A phenylalanine on a helix, with an arginine and an isoleucine about one turn further along, marks the site considered here on large ribosomal subunit protein uL29 from a Candidatus Aminicenantes bacterium. The site also takes in a loop near the target's C terminus, and the binder is an antibody Fv. All structures and binding effects described here come from computation, not from measurement.

Target sequence: MKAKEIRAMPQSEIESKISEFQDKLFKQRIQKSLGQTENPYKIKQTKKDIARLLTILAEKRSENGESEPNTKNTPTGKEK

Starting design: VH: DVQLQESGPSLVKPSQTLSLTCSVTGDSITSGRWSWIRKFPGNRLEYMGYVHGDGSTYYNPSLKSRISITRDTSKNQYYLDLNSVTTEDTATYYCANTPRGYWGQGTLVTVSA VL: DIVLTQSPATLSVTPGNSVSLSCRASQSVSNLLHWYQQKSHESPRLLIKAATTLESGIPSRFSGSGSGTDFTLSINSVETEDFGMYFCQQLNSLLSTFGGGTKLEIK

Here is the predicted structure of the unmutated complex.
């Protein structure tokens, strides 16, 4: 997956994709251990996709923390 | 030609940490899935977790607060640490690579005061 | 957790006859199911990998079939060395699970 596509996704969708790809990696590794793999580079590609998803997820979590409201006005002690 | 061999104590006191070693010959632990599995009295098998050849780990959620699986690739060994044991942890412990069908001989560990 | 239910719990057979052992999963495990034989005081011996593939060195009288939730281990013309416990294991999830076993005994 390309980084641009991932950055367009909401955080919950990125988390879902990470889980999906971790399951995919798990099954690819079992198939390799069983001698049933057709393309040895599939595991490498899946690992790269997971790493990219995790990196962008971390960026979004940092941005969300930095984007929390921080009001610029000093509270006025008079509200009446 | 791949062999797995468990070693460690056969008797552990409650509240202590159970520590076992799996020595692997004939294959490198830097590839594949290297697991710990235990068999309770009564023949129930429980998958405890693994360390993968890339260093990643997985632990059975029922044990997650108590279990650690580590490795030393220079010795071609991987390890089980199970903290805070009770008599319910009495079992035969196996190291295994189950996708490939490799099992150690098993070692009985009794937890008793 | 994916529950594997093995039946029957015990199967009595006269040598020379054929038998089938069942393993049923609570949800699909695709073809990622192993069959093992375990005799007293021994470690499990892999017989069938990935539901249908006979492991190297295992006699051809053993065979496996099924996918998804229903799996069968068949032993054609049981021999005296075949008596013992048989287990299934699913490898479709991170938490692998085992069946409760079927004891194969002489009738």
């Amino acid at each position: 997956m390309k980084a641009k596509e991932i950055r367009a996704m909401p955080q919950s969708e990125i988390e879902s994709k990470i889980s999906e790809f971790q399951d995919k990696l798990f099954k690819q590794r079992i198939q390799k251990s069983l001698g049933q793999t057709e393309n040895p580079y599939k595991i490498k590609q899946t690992k790269k996709d997971i790493a990219r998803l995790l990196t962008i997820l971390a960026e979004k979590r940092s941005e969300n923390g930095e984007s929390e409201p921080n009001t610029k006005n000093t509270p006025t002690g008079k509200e009446k | 030609d791949v062999q797995l061999q468990e070693s460690g104590p056969s008797l552990v006191k409650p509240s202590q940490t159970l520590s076992l070693t799996c020595s692997v010959t004939g294959d490198s632990i830097t590839s594949g899935r290297w697991s710990w599995i235990r068999k309770f009295p009564g023949n129930r098998l429980e998958y405890m977790g693994y360390v993968h050849g890339d260093g990643s780990t997985y632990y059975n959620p029922s044990l997650k607060s108590r279990i650690s699986i580590t490795r030393d690739t220079s010795k071609n060994q991987y390890y089980l640490d199970l903290n805070s044991v009770t008599t319910e942890d009495t079992a035969t412990y196996y190291c295994a690579n189950t996708p490939r069908g490799y099992w150690g001989q098993g070692t009985l560990v009794t937890v008793s005061a | 957790d994916i529950v594997l239910t093995q039946s029957p719990a015990t199967l009595s057979v006269t040598p020379g006859n054929s038998v089938s052992l069942s393993c049923r999963a609570s949800q699909s495990v695709s073809n990622l199911l192993h069959w093992y034989q375990q005799k007293s005081h021994e470690s499990p011996r892999l017989l069938i990998k990935a539901a249908t593939t006979l492991e190297s060195g295992i006699p051809s009288r053993f065979s496996g079939s099924g996918s998804g939730t229903d799996f069968t281990l068949s032993i054609n013309s049981v021999e005296t060395e075949d008596f013992g416990m048989y287990f299934c294991q699913q490898l479709n999830s991170l938490l692998s699970t085992f069946g409760g076993g079927t004891k194969l005994e002489i009738k």

Numbering runs sequentially along each chain, without a standard antibody scheme. The prefixes H: and L: mark the binder's heavy and light chains, and target residues carry no prefix. In the starting design, which is the current lead at the outset, H:R33 rests against F26 and I30, L:L94 against F26, and L:L32 against I30. R29 forms a hydrogen bond with H:H52 and a salt bridge with H:D54.

The first trial combines S to P at position H:56, L to T at position L:91 and N to L at position L:92. The original residues graze R29, F26 and I30, and F26 and K27, respectively. The variant is predicted to bind far worse. No reliable placement on the target emerges, and the three mutations cannot be judged separately.

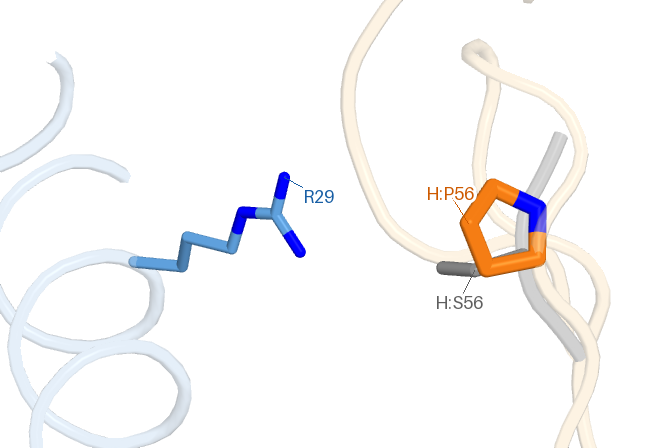
S to P at position H:56 near R29, overlaid on the earlier pose, with the old side chain gray, the new one orange and target residues blue. The close-ups each come from a single predicted structure, whose polar contacts are dashed; some don't hold up in repeat predictions, and the text doesn't count them.

Trial 2 changes L to Y at position L:94, where the CDR-L3 leucine lies against F26. The mutation is predicted to boost binding. Tyrosine keeps that contact, reaches P75 and T76, and hydrogen-bonds to the Q22 backbone. Its longer reach probably outweighs the loss of the bond between H:H52 and R29, and the variant becomes the current lead.

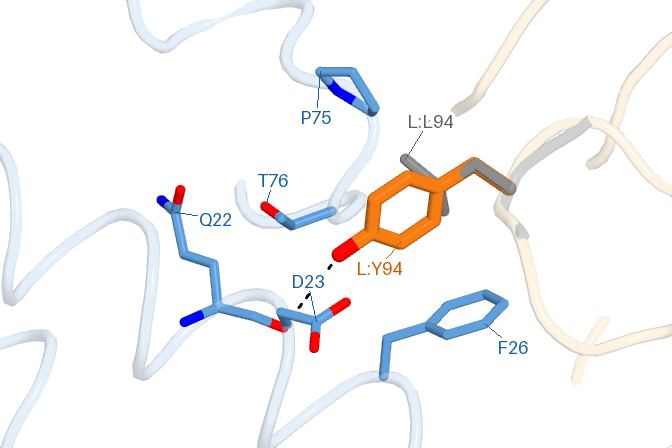
L to Y at position L:94 with Q22, D23, F26, P75 and T76, the old binder overlaid on the new pose.

In trial 3, the mutations are G to I at position H:55, Y to Q at position H:58 and R to N at position H:100. The glycine has no stable contact, the tyrosine brushes P75, and the arginine lies against S33. By the model, this variant is much less likely to bind. Its placement is too uncertain for contacts to explain why.

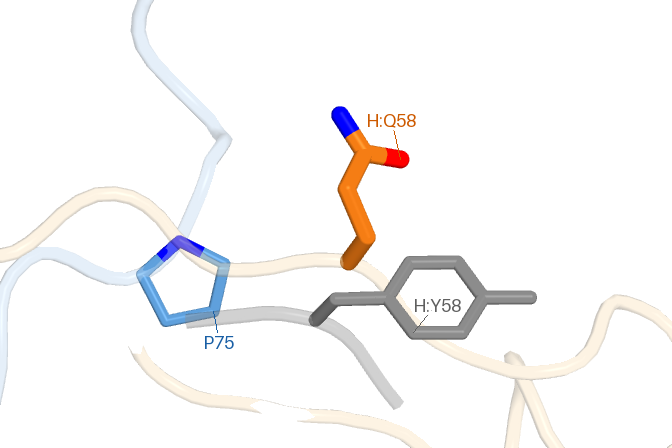
Y to Q at position H:58, with P75.

Trial 4 introduces Y to F at position H:50, Y to R at position H:58 and Y to E at position L:94. The first tyrosine hydrogen-bonds to the P75 backbone, the second grazes P75, and the third spans Q22, F26, P75 and T76. The set is predicted to impair binding. In a shifted pose, H:F50 has no steady partner, H:R58 only skims N73, and L:E94 retains just F26. Losing the tyrosines' bonds to the target backbone may be the cost.

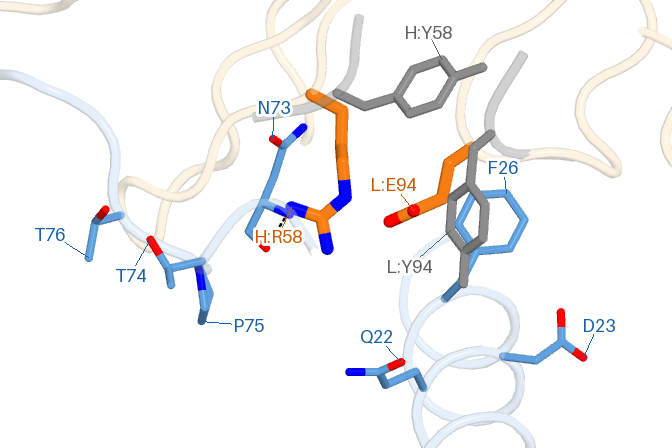
Y to E at position L:94 and Y to R at position H:58, with Q22, F26, N73, P75 and T76.

Trial 5 tests L to F at position L:91, a CDR-L3 residue in light contact with F26 and I30. This is predicted to diminish binding sharply. No dependable complex is found, perhaps because a rigid ring fits less readily than leucine beside the helix.

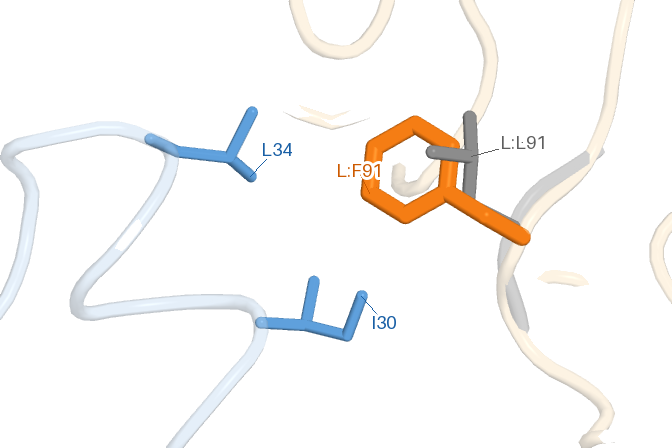
L to F at position L:91 near I30 and L34, overlaid on the earlier pose.

Trial 6 brings together S to Y at position H:56, Y to G at position H:58 and P to D at position H:99. The serine contacts G77, the tyrosine brushes P75, and the CDR-H3 proline sits against I30 and S33. Far worse binding is predicted. Without a trustworthy pose, the cause cannot be assigned to any one mutation.

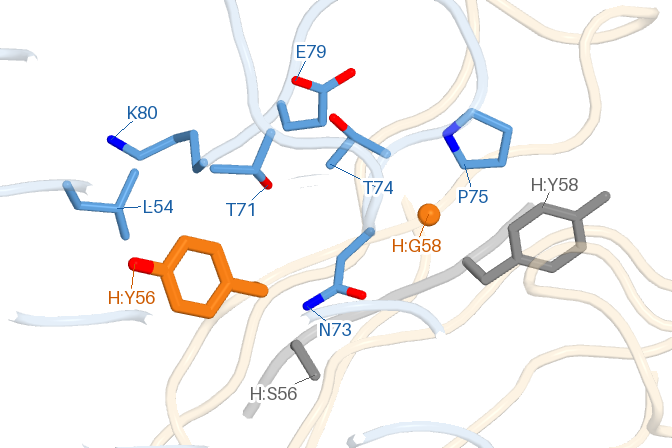
S to Y at position H:56 and Y to G at position H:58, with N73, T74, P75 and E79.

The mutations of trial 7 are P to F at position H:99, L to F at position L:32 and Y to H at position L:94. The proline and leucine both meet I30, while the tyrosine links Q22 and F26 to the target loop. Together they are predicted to impair binding severely. The model settles on no clear arrangement, though two added rings could plausibly crowd I30.

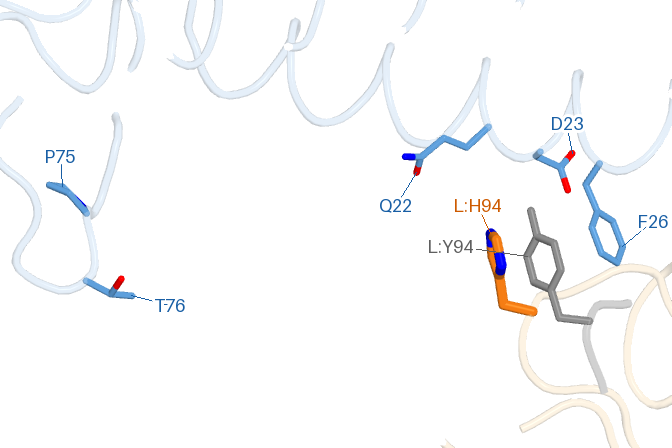
Y to H at position L:94, with Q22, D23, F26, P75 and T76.

Trial 8 makes R to F at position H:33, Y to H at position H:59 and P to D at position H:99. Beforehand, the CDR-H1 arginine lies on F26 and I30, the tyrosine grazes N73, and the proline touches I30 and S33. This variant is predicted to bind better, and all three mutations enter the current lead. H:F33 covers F26, R29 and I30, H:D99 adds a hydrogen bond to S33, and H:H59 has no stable contact. Elsewhere, H:G55 gains a backbone bond with E79. Removing a positive charge beside R29 and giving S33 a polar partner may both help, but neither effect is isolated.

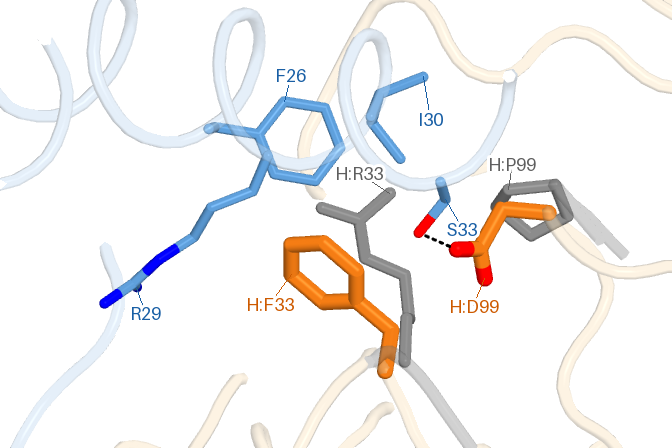
R to F at position H:33 and P to D at position H:99, with F26, R29, I30 and S33.

Trial 9 applies F to L at position H:33, Y to W at position H:58 and Y to L at position L:94. The phenylalanine covers F26, R29 and I30, and H:Y58 now rests on N73 and T74. L:Y94 bonds to the backbone of Q22 and D23 and touches F26, T74 and P75. The combination is predicted to improve binding and becomes the current lead. H:L33 keeps the same partners, H:W58 skims Q22 and N73, and the restored L:L94 meets F26 and bonds through its backbone to D23. The pose shifts, letting H:Y50 and H:S56 hydrogen-bond to R29 and H:D54 form a salt bridge with K47. This polar network probably compensates for lost backbone bonds to T76 and E79.

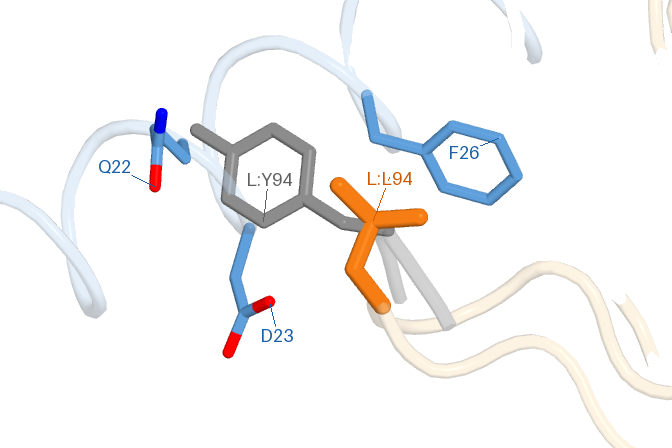
Y to L at position L:94 with Q22, D23 and F26, the old binder overlaid on the new pose.

Trial 10 makes only L to F at position H:33, where leucine lies across F26, R29 and I30. The variant is less likely to bind, by the model. Phenylalanine touches the same residues, but H:Y50 loses its bond to R29, H:D99 its backbone bond to S33, and L:A50 its contact with L34. The larger ring seems to disturb the surrounding fit.

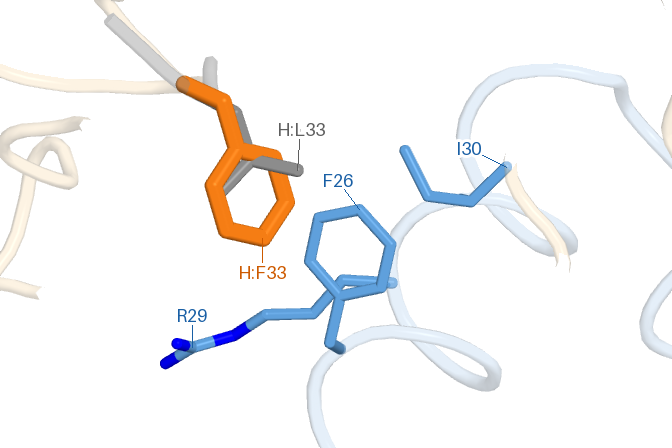
L to F at position H:33, with F26, R29 and I30.

In trial 11, L to E at position H:33 accompanies Y to W at position H:50 and S to D at position L:96. All three existing residues touch F26, and the tyrosine also bonds to R29. The mutations are predicted to diminish binding greatly. No credible pose results, possibly because two carboxylates would be costly to bury against an aromatic ring.

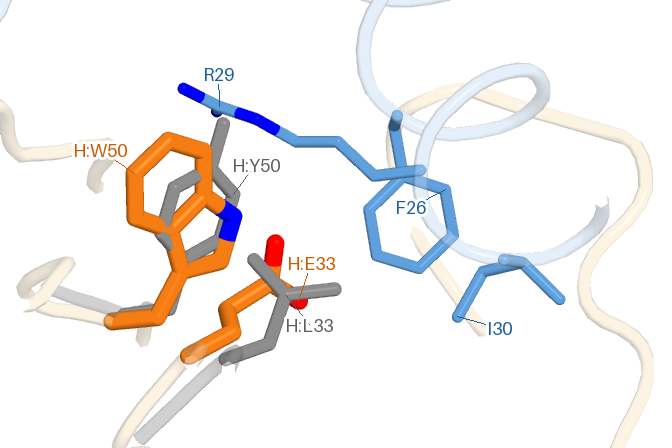
L to E at position H:33 and Y to W at position H:50 near F26, R29 and I30, overlaid on the earlier pose.

Trial 12 alters CDR-H2 with H to E at position H:52, D to E at position H:54 and H to W at position H:59. H:H52 lies against R29, H:D54 pairs with R29 and K47, and H:H59 now touches K72 and hydrogen-bonds to N73. The result is predicted to bind much worse. H:E52 gains a salt bridge with R29, but H:E54 keeps only K47, and H:W59 merely brushes T71. H:Y50 and H:S56 also release R29, so the new charge pair appears to be a poor trade for the network it displaces.

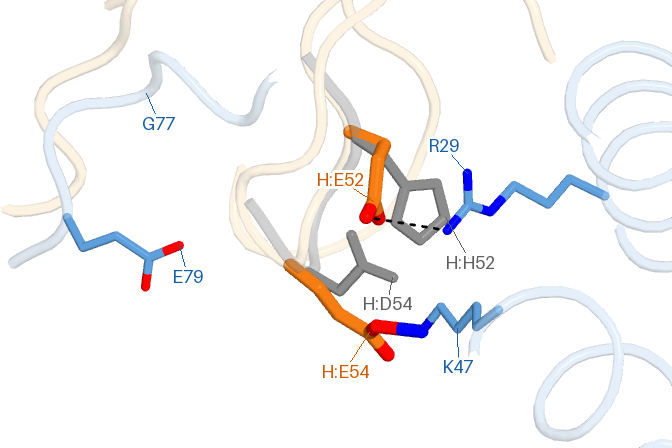
D to E at position H:54 and H to E at position H:52, with R29, K47, G77 and E79.

Trial 13 comprises W to Y at position H:58, H to Y at position H:59 and S to L at position L:96. The tryptophan skims Q22 and N73, the histidine holds K72 and N73, and the serine touches F26. By the model, binding becomes far less likely. L:L96 still meets F26, but neither tyrosine has a steady contact, and H:T57 loses backbone bonds with K72 and T74. A loosened hold on the target loop is the probable reason.

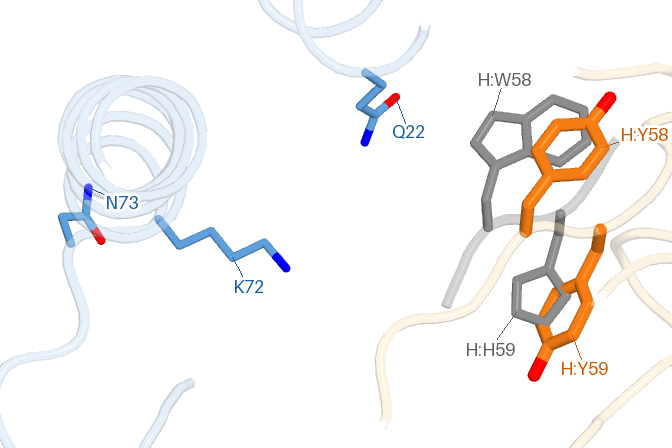
H to Y at position H:59 and W to Y at position H:58, with Q22, K72 and N73.

Trial 14 joins S to Y at position H:56, T to S at position H:57 and N to K at position L:92. These residues hydrogen-bond to R29, the backbone of K72 and T74, and K27, respectively. The changes are predicted to impair binding heavily. H:Y56 turns to Q22 and L25, H:S57 only grazes N73, and L:K92 lies against K27 without a hydrogen bond. The lost bonds, and like charges placed side by side, may all contribute.

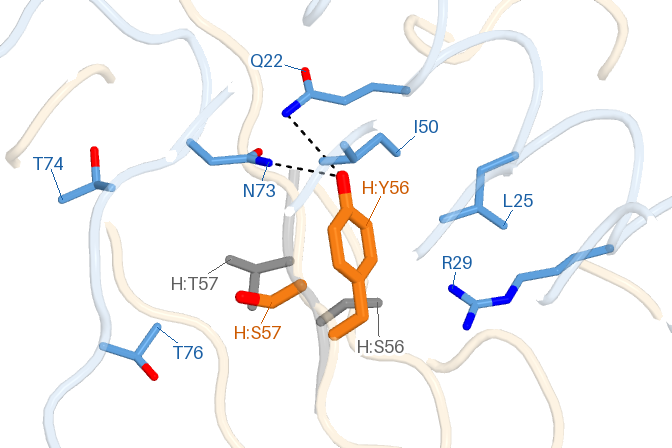
S to Y at position H:56 and T to S at position H:57, with Q22, L25, R29, N73 and T74.

Trial 15 isolates W to Y at position H:58, where tryptophan makes only glancing contact with Q22 and N73. The variant is predicted to bind worse. Tyrosine finds no stable partner, and L:S96 leaves F26. The sparse contacts explain little, although the larger ring may support neighboring residues.

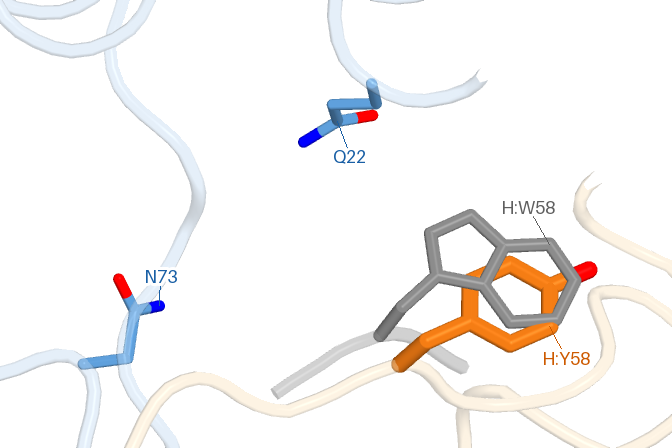
W to Y at position H:58, with Q22 and N73.

Trial 16 groups L to E at position H:33, G to Q at position H:55 and A to L at position L:50. The leucine covers F26, R29 and I30, the glycine skirts T74, G77 and E79, and the alanine meets L34. This set is predicted to diminish binding steeply. As in trial 11, a variant with H:E33 has no reliable pose, which suggests, without proving, that an acid suits this largely nonpolar patch poorly.

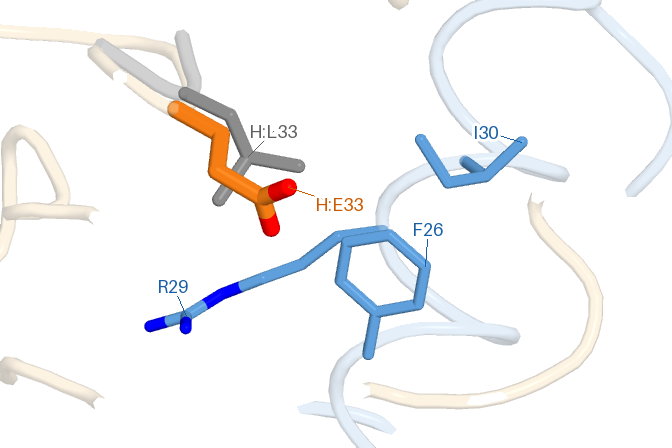
L to E at position H:33 near F26, R29 and I30, overlaid on the earlier pose.

Trial 17 makes W to Y at position H:58, H to Y at position H:59 and D to L at position H:99. The first two residues face N73, and the aspartate rests on S33 and bonds to it through its backbone. The model rates the variant much less likely to bind. It yields no convincing pose, and since the same tyrosines appear in trial 13, the leucine's own effect is unclear.

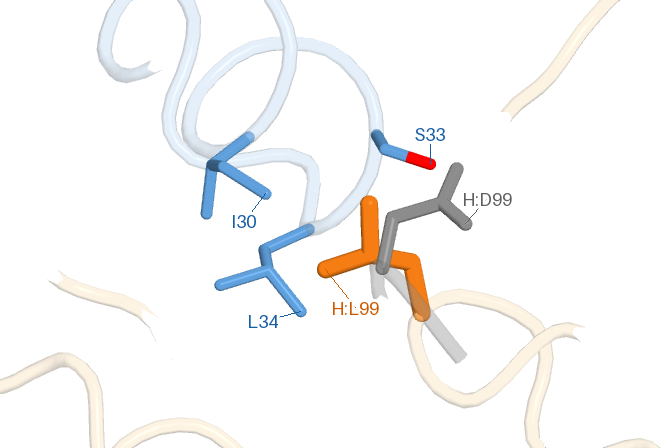
D to L at position H:99, with I30, S33 and L34.

Trial 18 combines G to N at position H:55, T to S at position H:57 and L to Y at position L:91. The glycine lightly touches the target loop, the threonine bonds to the K72 and T74 backbone, and the leucine now sits against F26 and I30. Binding is predicted to be far worse. H:N55 meets G77 and E79, H:S57 holds T74 but not K72, and L:Y91 keeps the leucine's partners. Light-chain contacts with Q31 and L34 disappear, as does that of L:S96 with F26, perhaps because the ring displaces its neighbors.

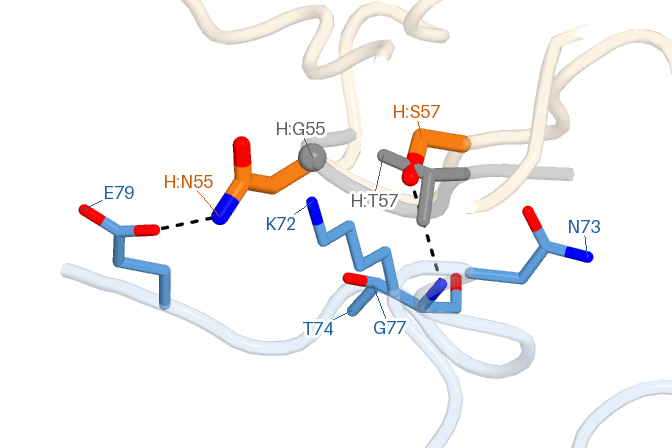
T to S at position H:57 and G to N at position H:55, with K72, N73, T74, G77 and E79.

The best design overall comes from trial 9. It is predicted to bind far better than the start, and its modelled interface is moderately confident. It retains R to L at position H:33, Y to W at position H:58, Y to H at position H:59 and P to D at position H:99.

Final design: VH: DVQLQESGPSLVKPSQTLSLTCSVTGDSITSGLWSWIRKFPGNRLEYMGYVHGDGSTWHNPSLKSRISITRDTSKNQYYLDLNSVTTEDTATYYCANTDRGYWGQGTLVTVSA VL: DIVLTQSPATLSVTPGNSVSLSCRASQSVSNLLHWYQQKSHESPRLLIKAATTLESGIPSRFSGSGSGTDFTLSINSVETEDFGMYFCQQLNSLLSTFGGGTKLEIK

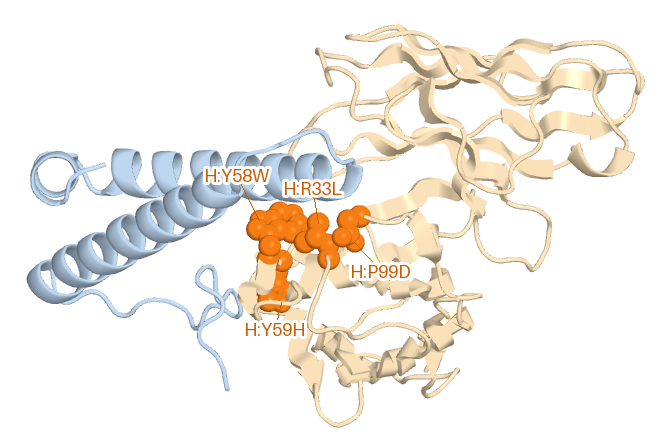
The whole final complex, with the target pale blue, the binder pale orange and side chains that differ from the start as orange spheres.

For this target, the predictions favor nonpolar side chains of moderate size over F26 and I30, with leucine at H:33 and L:91. Position L:94 also covers F26 and depends on context, as tyrosine helps the starting design while the best design uses leucine. R29 is best surrounded by the polar groups of H:Y50, H:D54 and H:S56, with the aspartate also reaching K47. The target loop from K72 to T74 is held by hydrogen bonds from H:T57 and H:H59, and tryptophan is preferred to tyrosine between them. H:D99 at S33, L:N92 at K27 and the small L:A50 at L34 complete the interface.

The clearest predicted liabilities are phenylalanine at L:91 and, in the final setting, phenylalanine at H:33 or tyrosine at H:58. Evidence from combined mutations also argues, less firmly, against acids beside F26 and against changes that trade away the bonds to R29 or the target loop.